The target is a SirA family protein from Halothiobacillus, or possibly one domain of it: MEVIDARGLRCPMPLLRARRFLSTIAPGEVVQIWATDLGAPADFEAYCAQTGHELIGVEREAAAPEFFKITLAKCS

The starting antibody Fv, with heavy (HC) and light (LC) chains each numbered sequentially: VH: QVQLQESGPELVKPGASVKISCKASGYTFTDDAMSWVKQSNGKSLEWIGIIDPKDGVANYNQKFKGKATLTVDQASSTAYMQLNSLTSEDSAVYYCVRVENEEPHLYYWGQGTTLTVSS VL: DIVLTQSPSSIYASLGERVTLTCKASQDIYDSLNWFQQKPGKSPKTLIYRTSNLMDGVPSRFSGGGSGQDYSLTISSLEFEDIGIYYCLQHFKVPFTFGGGTRLEIK

Predicted complex (target, then binder):
Amino acid sequence: MEVIDARGLRCPMPLLRARRFLSTIAPGEVVQIWATDLGAPADFEAYCAQTGHELIGVEREAAAPEFFKITLAKCS
Amino acid sequence: QVQLQESGPELVKPGASVKISCKASGYTFTDDAMSWVKQSNGKSLEWIGIIDPKDGVANYNQKFKGKATLTVDQASSTAYMQLNSLTSEDSAVYYCVRVENEEPHLYYWGQGTTLTVSS
Amino acid sequence: DIVLTQSPSSIYASLGERVTLTCKASQDIYDSLNWFQQKPGKSPKTLIYRTSNLMDGVPSRFSGGGSGQDYSLTISSLEFEDIGIYYCLQHFKVPFTFGGGTRLEIK
């Protein structure tokens, strides 16, 4: 599973980084995005709904600072 | 000193296309995003979209999909916006806006490009 | 889309007066609000980022505040150079949106 570290980036930069990576992988492959931007979970939810990518989950990591782990799979 | 130098004023006919440039200097072009904003009637501001110069991936305001196309040329540190199928409603001042990727995410505005679509 | 409603649309005030502009968002934007000043014939200039932080070089008579859906910009003592249009911008969620602006004039 590939991880994209987008912590510290503001909307919509985490999404743009993920979109670039998704263009390089095969359908069904999984990527995880790390983000501190409060809007990132909603951004990825909407993106997956629009594209058909599967939003596998959003986890909140209790680090300093706290961040989201957003996991998704590329659609076919 | 950070500078965003936009191309000069444009006078074009309806139905044509135009490509506005924004040359960046004073920072590493690929470190920050470039946004574009339309100002109509000297007042109304609308966000058009944003592009990551590192890889050319853009996000658009739905209102401007099909109207605007954002591109970058890393070698010349220049962002471009092409506007298609111009009408009088596209007459406006267009700004490029550098948006820092890292905290504090500051905004830096170009001088603006006036586009006049004559009918 | 998140709508930003600025009020009042115009302020006509005397030198030295305290002036307050408001920006109301249609939903919580979590302090993701910038204020810009546009002087006549010039491009916008960022004054305040993330609700209350002054850009370097901005006079201390400017201050910003608020939270949730309700934000404000205050000029503690109006000066002639403050004439212009003031805009708020939310950068919480795309599409980014601007308020309609508040025009500030001297009596």

Every structure and effect described here comes from a prediction model, and no binding was measured.

What follows from making HC D55R and LC F92G together? HC D55 lies against target R20, while LC F92 covers target L38 and G39. Predicted affinity falls sharply, and the model cannot place the antibody reliably. A positive charge beside an arginine and the loss of an aromatic ring are both plausible causes, but this step cannot separate them.

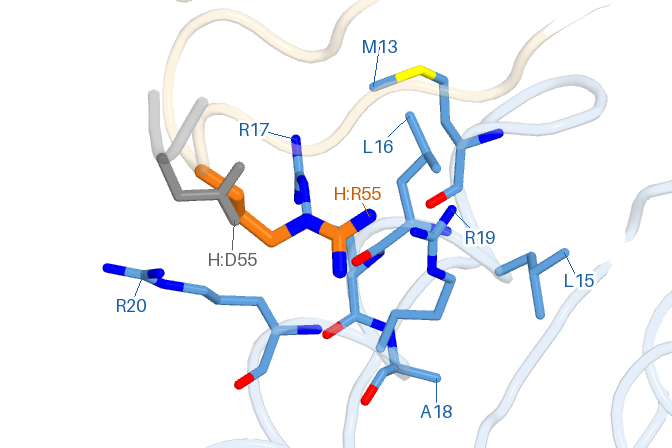
HC D55R overlaid on the earlier pose near target R17, R19 and R20, with the old side chain gray, the new one orange and target residues blue. Each close-up shows one of several predicted models, with close polar atoms joined by dashes; the text counts only contacts that most of the models share.

How does HC D52N fare, given that D52 touches target M13 and forms a salt bridge with target R17? The change is predicted to be very harmful, leaving no trustworthy binding geometry. Asparagine keeps roughly the shape of aspartate but lacks its charge, which suggests that the pairing with R17 matters.

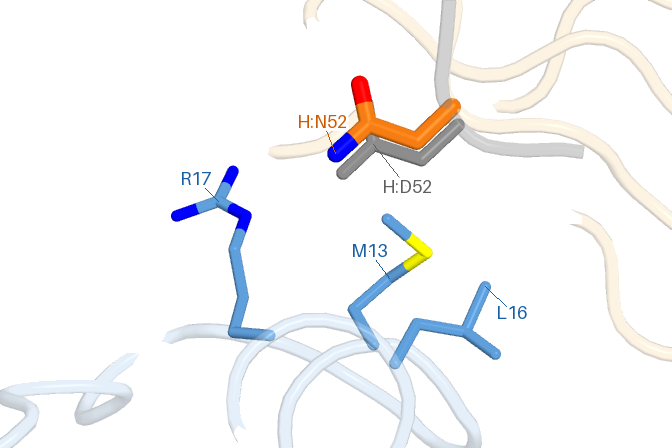
HC D52N overlaid on the earlier pose beside target M13, L16 and R17.

What does HC H105P do in CDR-H3, where the histidine rests against target R10? Predicted affinity drops steeply, and the placement becomes uncertain. Proline both removes the imidazole ring and restricts the backbone, so the contact, the loop shape or both may suffer.

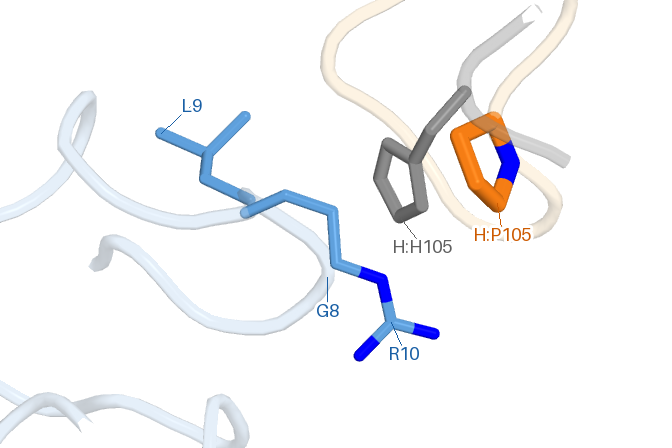
HC H105P with target G8, L9 and R10.

HC I50 sits against target P12; what happens with I50M? This step is predicted to be strongly harmful, and no dependable pose emerges. Both side chains are hydrophobic, so the compact, branched isoleucine may simply fit the proline ring better than a flexible methionine does.

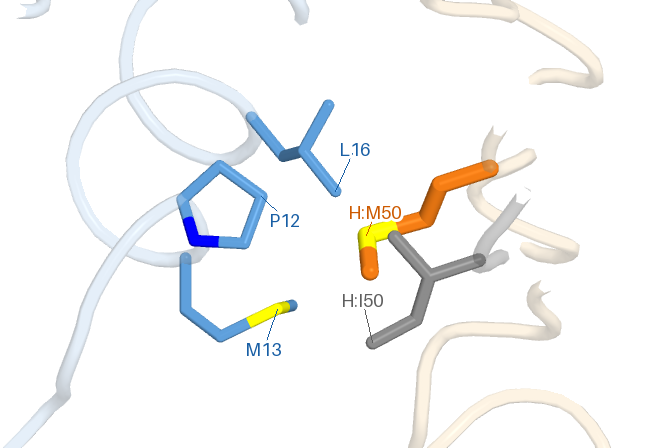
HC I50M with target P12, M13 and L16.

What is the effect of LC F96D, at a ring that contacts target C11 and P12? Predicted affinity falls, and the model is unsure how the partners meet. A small carboxylate is probably a poor substitute against this largely nonpolar patch.

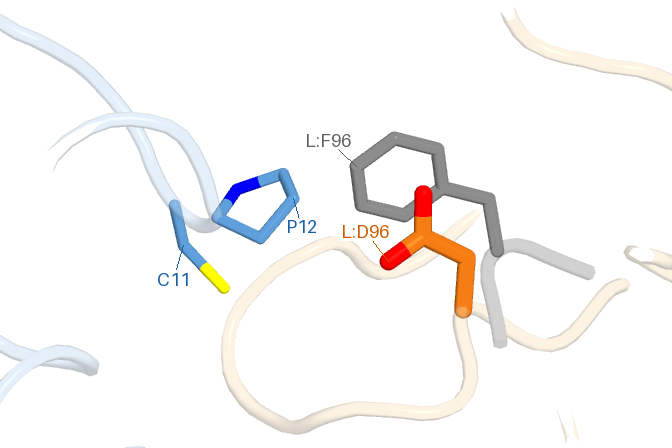
LC F96D with target C11 and P12.

How does HC V57E turn out, where the CDR-H2 valine touches target L16, R19 and R20? Predicted affinity rises. The glutamate forms salt bridges with both arginines and still lies along R20, so charge complementarity with this basic helix is the likely reason. This design replaces the starting one as the parent sequence.

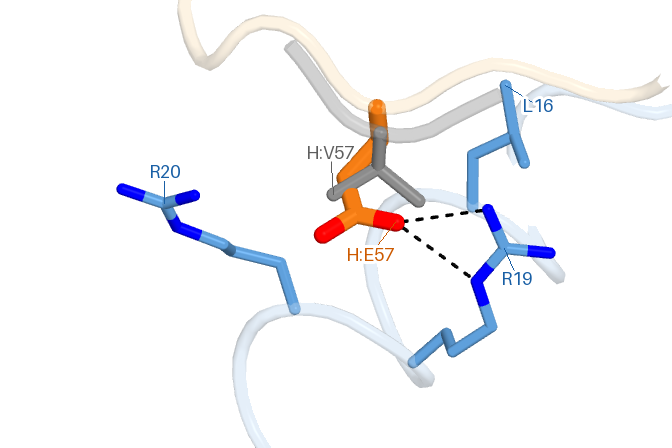
HC V57E with target L16, R19 and R20.

What comes of HC E103D, which shortens an acidic side chain that only grazes target G8? The step is predicted to be very harmful and is not kept. D103 does gain a salt bridge with target R10, so the contacts do not explain the loss.

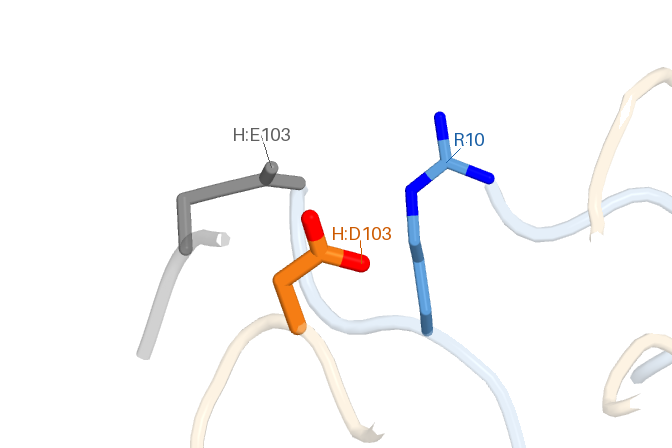
HC E103D beside target R10, with the old binder overlaid on the new pose.

What if HC A58T is combined with LC F96W? The backbone of HC A58 hydrogen-bonds to target R19, and LC F96 meets target C11 and P12. Predicted affinity falls. Both positions retain those contacts, and the LC V94 backbone even adds a hydrogen bond to target D43. Extra bulk may be unwelcome, but neither the contacts nor this pairing reveal the cause.

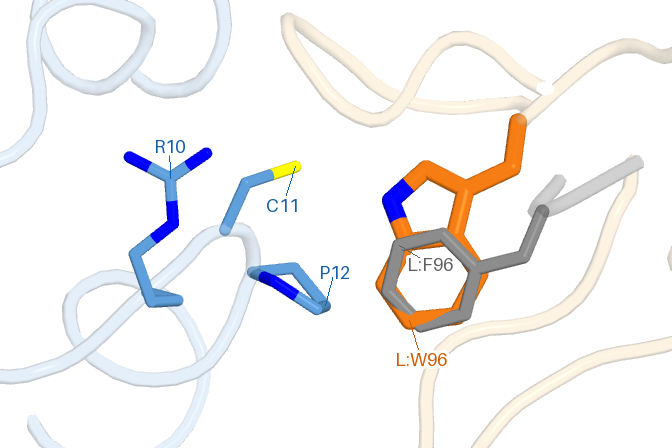
LC F96W with target R10, C11 and P12.

How does the design respond to HC V99L, at a valine that just brushes target R10? The change is predicted to be harmful. Leucine makes no consistent contact with the target. So faint a lost contact explains little, though this position at the base of CDR-H3 may help shape the loop.

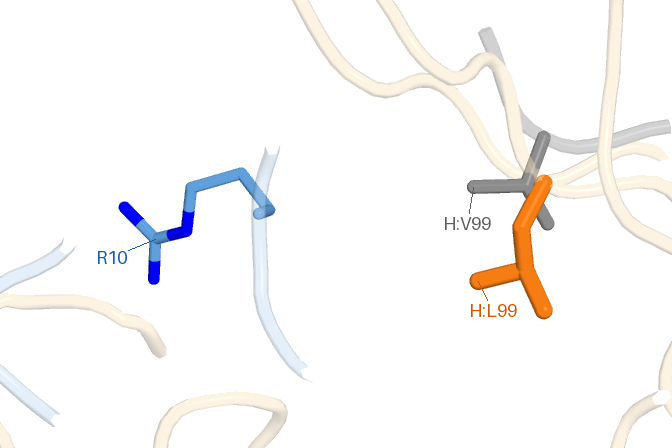
HC V99L with target R10.

What about HC V99D with LC F96V? HC V99 is at the fringe of target R10, and LC F96 lies on target C11 and P12. Predicted affinity falls a long way, and the complex has no reliable arrangement. Other replacements at each position have been unfavorable on their own, so either change could contribute.

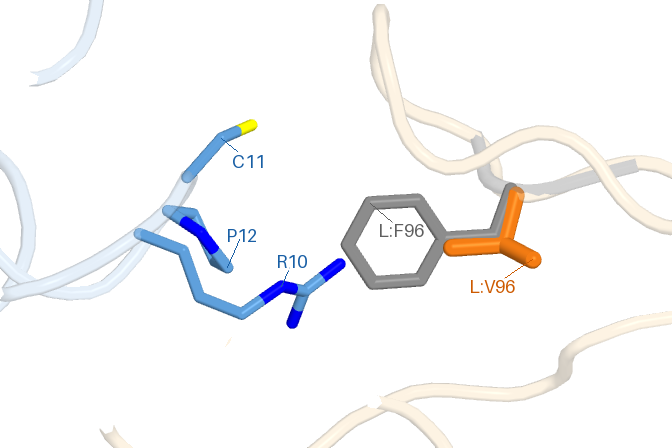
LC F96V overlaid on the earlier pose near target R10, C11 and P12.

What happens when HC E102R accompanies HC E103D, given that both glutamates only skim target G8? The pair is predicted to be helpful and enters the parent sequence. R102 hydrogen-bonds to the backbone of target R7 and rests against target L9, despite coming near the like charge of target R17. D103 still only skims G8. Since E103D alone was unfavorable, the arginine appears to drive the gain, probably by reaching farther along the target loop.

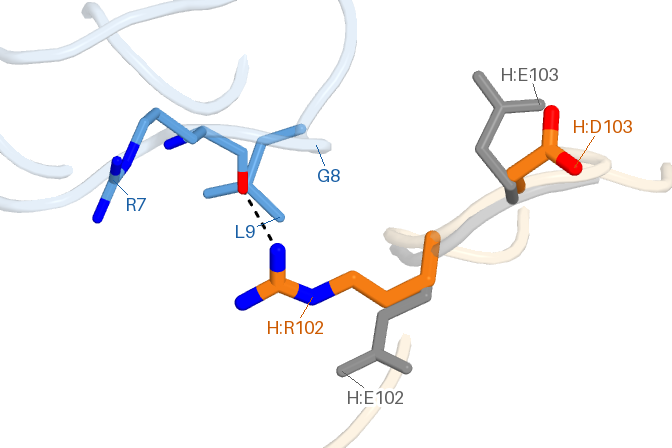
HC E102R and E103D with target R7, G8 and L9.

How do HC D55G and HC N59Q perform together, where D55 touches target R20 and N59 touches target P12? Predicted affinity rises, and both changes join the parent sequence. G55 has little contact with R20, while Q59 keeps P12 and adds a hydrogen bond to target R19. Glutamine's longer reach or glycine's backbone freedom could be responsible, as neither is tested alone.

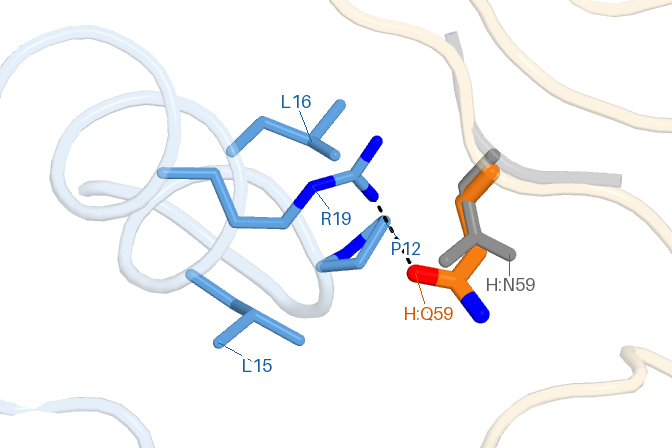
HC N59Q with target P12, L15, L16 and R19.

What results from HC I50M plus LC H91E? HC I50 contacts target P12, and LC H91 now hydrogen-bonds through its backbone to target R10 and also bonds to the backbone of target C11. There is a large fall in predicted affinity. M50 still meets P12, but E91 loses both bonds and hardly reaches C11. HC N101 trades its contact with target L9 for a backbone-to-backbone bond with R10. The lost bonds may matter, but I50M was already unfavorable alone, so the share due to H91E is unknown.

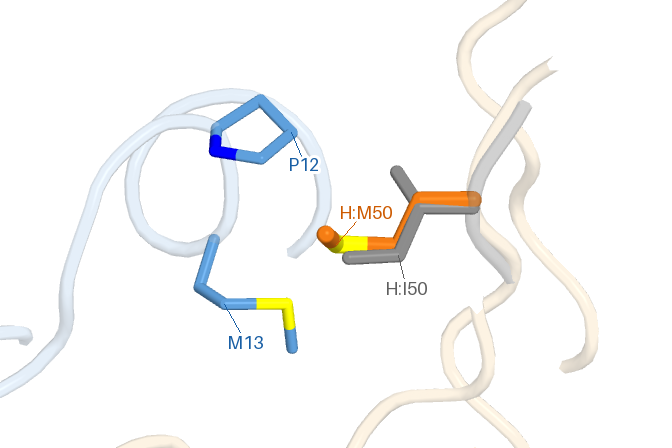
HC I50M with target P12 and M13.

What does HC R102S do alongside LC F96M? HC R102 engages the target R7 backbone and L9, while LC F96 covers target C11 and P12. The combination is predicted to be very harmful. S102 only grazes target G8, and M96 retains just C11. HC Q59 also loses target P12, HC N101 loses L9, and LC H91 loses its bond to the C11 backbone. The grip on this loop seems to loosen broadly, with neither change singled out.

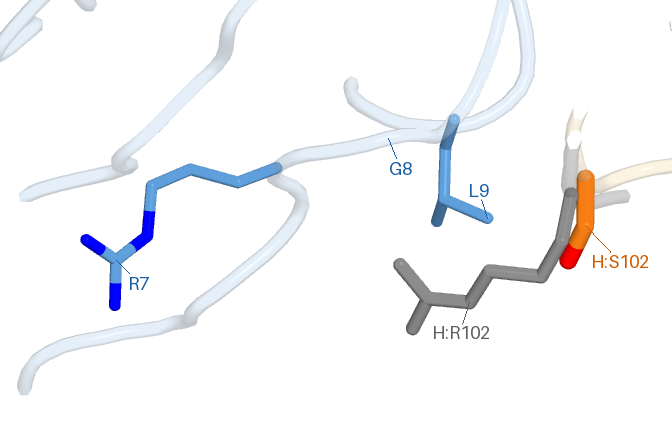
HC R102S with target R7, G8 and L9.

What is the outcome of LC F96Y, which adds a hydroxyl to the ring lying on target C11 and P12? Predicted affinity falls. Tyrosine hydrogen-bonds to the C11 backbone, but the nonpolar contacts go, as does the bond from LC H91 to that backbone. The step apparently swaps one hydrogen bond for another at the cost of close packing.

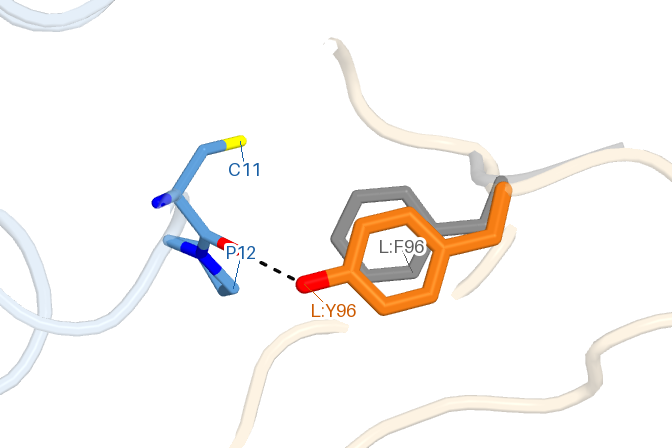
LC F96Y with target C11 and P12.

How does HC E57S fare with LC F92P? HC E57 lies along target L16, R19 and R20, with a salt bridge to R19, and LC F92 covers target L38 and G39. The step is predicted to be severely harmful. S57 keeps only L16, P92 makes faint contact with target R10 and C11 instead, and HC Q59 loses its bond to R19. Losing the charge pair and losing the aromatic contact probably both count, though their shares are unresolved.

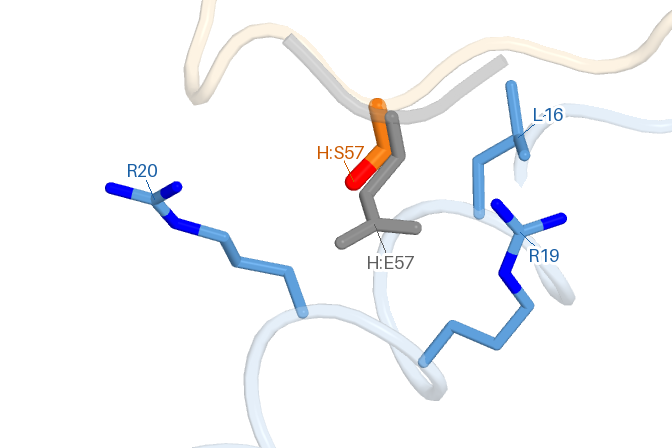
HC E57S with target L16, R19 and R20.

What does HC Y107F do at a CDR-H3 position with no consistent target contact? Predicted affinity rises, so F107 is carried into the parent sequence. It too stays clear of the target, but HC N101 gains a backbone-to-backbone bond with target R10, and HC D103 now lies against R10 and forms a salt bridge with it. Meanwhile HC A33 loses target M13, and HC Q59 loses target P12 and R19. The effect is presumably indirect, perhaps through a shift in CDR-H3.

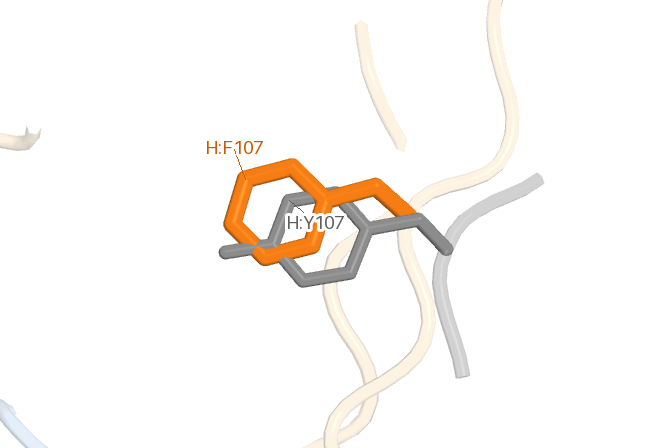
HC Y107F, with no target residue close enough to be drawn.

What follows from LC V94F, where the valine contacts target C11 and P12? The change is predicted to be harmless, leaving the design about level, and is not adopted. Phenylalanine makes only glancing contact with those residues, while HC D52 gains contact with target L16. These shifts may offset each other.

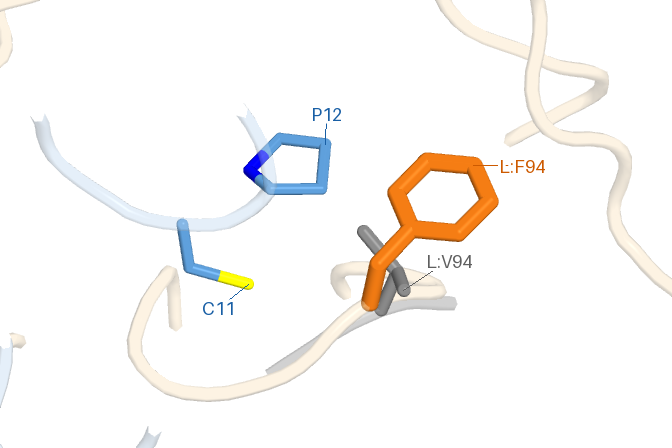
LC V94F with target C11 and P12.

The best design overall carries HC D55G, V57E, N59Q, E102R, E103D and Y107F, with an unchanged LC. Its predicted affinity is far above that of the start, and its interface is modelled with confidence.

Its sequence is: VH: QVQLQESGPELVKPGASVKISCKASGYTFTDDAMSWVKQSNGKSLEWIGIIDPKGGEAQYNQKFKGKATLTVDQASSTAYMQLNSLTSEDSAVYYCVRVENRDPHLFYWGQGTTLTVSS VL: DIVLTQSPSSIYASLGERVTLTCKASQDIYDSLNWFQQKPGKSPKTLIYRTSNLMDGVPSRFSGGGSGQDYSLTISSLEFEDIGIYYCLQHFKVPFTFGGGTRLEIK

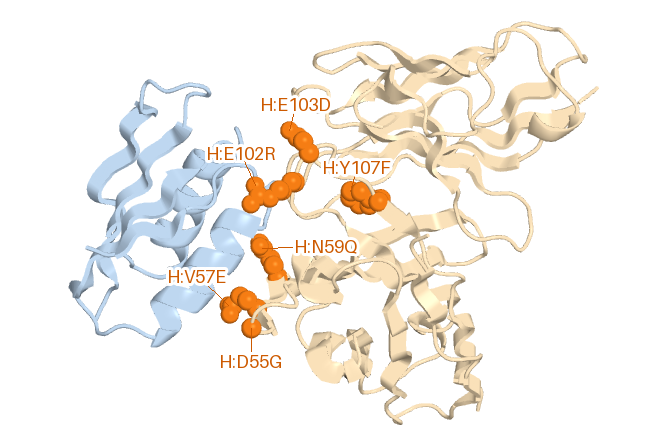
The whole final complex, with the target pale blue, the binder pale orange and side chains that differ from the start as orange spheres.

For this target, the predictions favor acidic side chains facing the arginines of its helix: HC D52 against target R17 and HC E57 against target R19, which also bonds to the HC A58 backbone. Along the target loop from R7 to R10, they favor a long hydrogen-bond donor, arginine, at HC 102, and keeping histidine at HC 105. Target R10 is also held by the HC N101 backbone, HC D103 and LC S32, although D103 is favorable only in designs that contain R102.

Around target C11 and P12, the predictions favor closely fitted nonpolar residues, particularly isoleucine at HC 50 and phenylalanine at LC 96, while LC 94 accepts valine or phenylalanine. LC Y30 and F92 provide aromatic cover for target L38, though neither is tested alone. At the edge of the site or beyond it, valine at HC 99 and phenylalanine at HC 107 are preferred.

The predictions argue against neutralizing HC D52, putting proline at HC 105, using methionine at HC 50, or adding charge or a hydroxyl at LC 96. They also caution against judging a change by one new salt bridge or hydrogen bond, since either can appear while predicted affinity falls.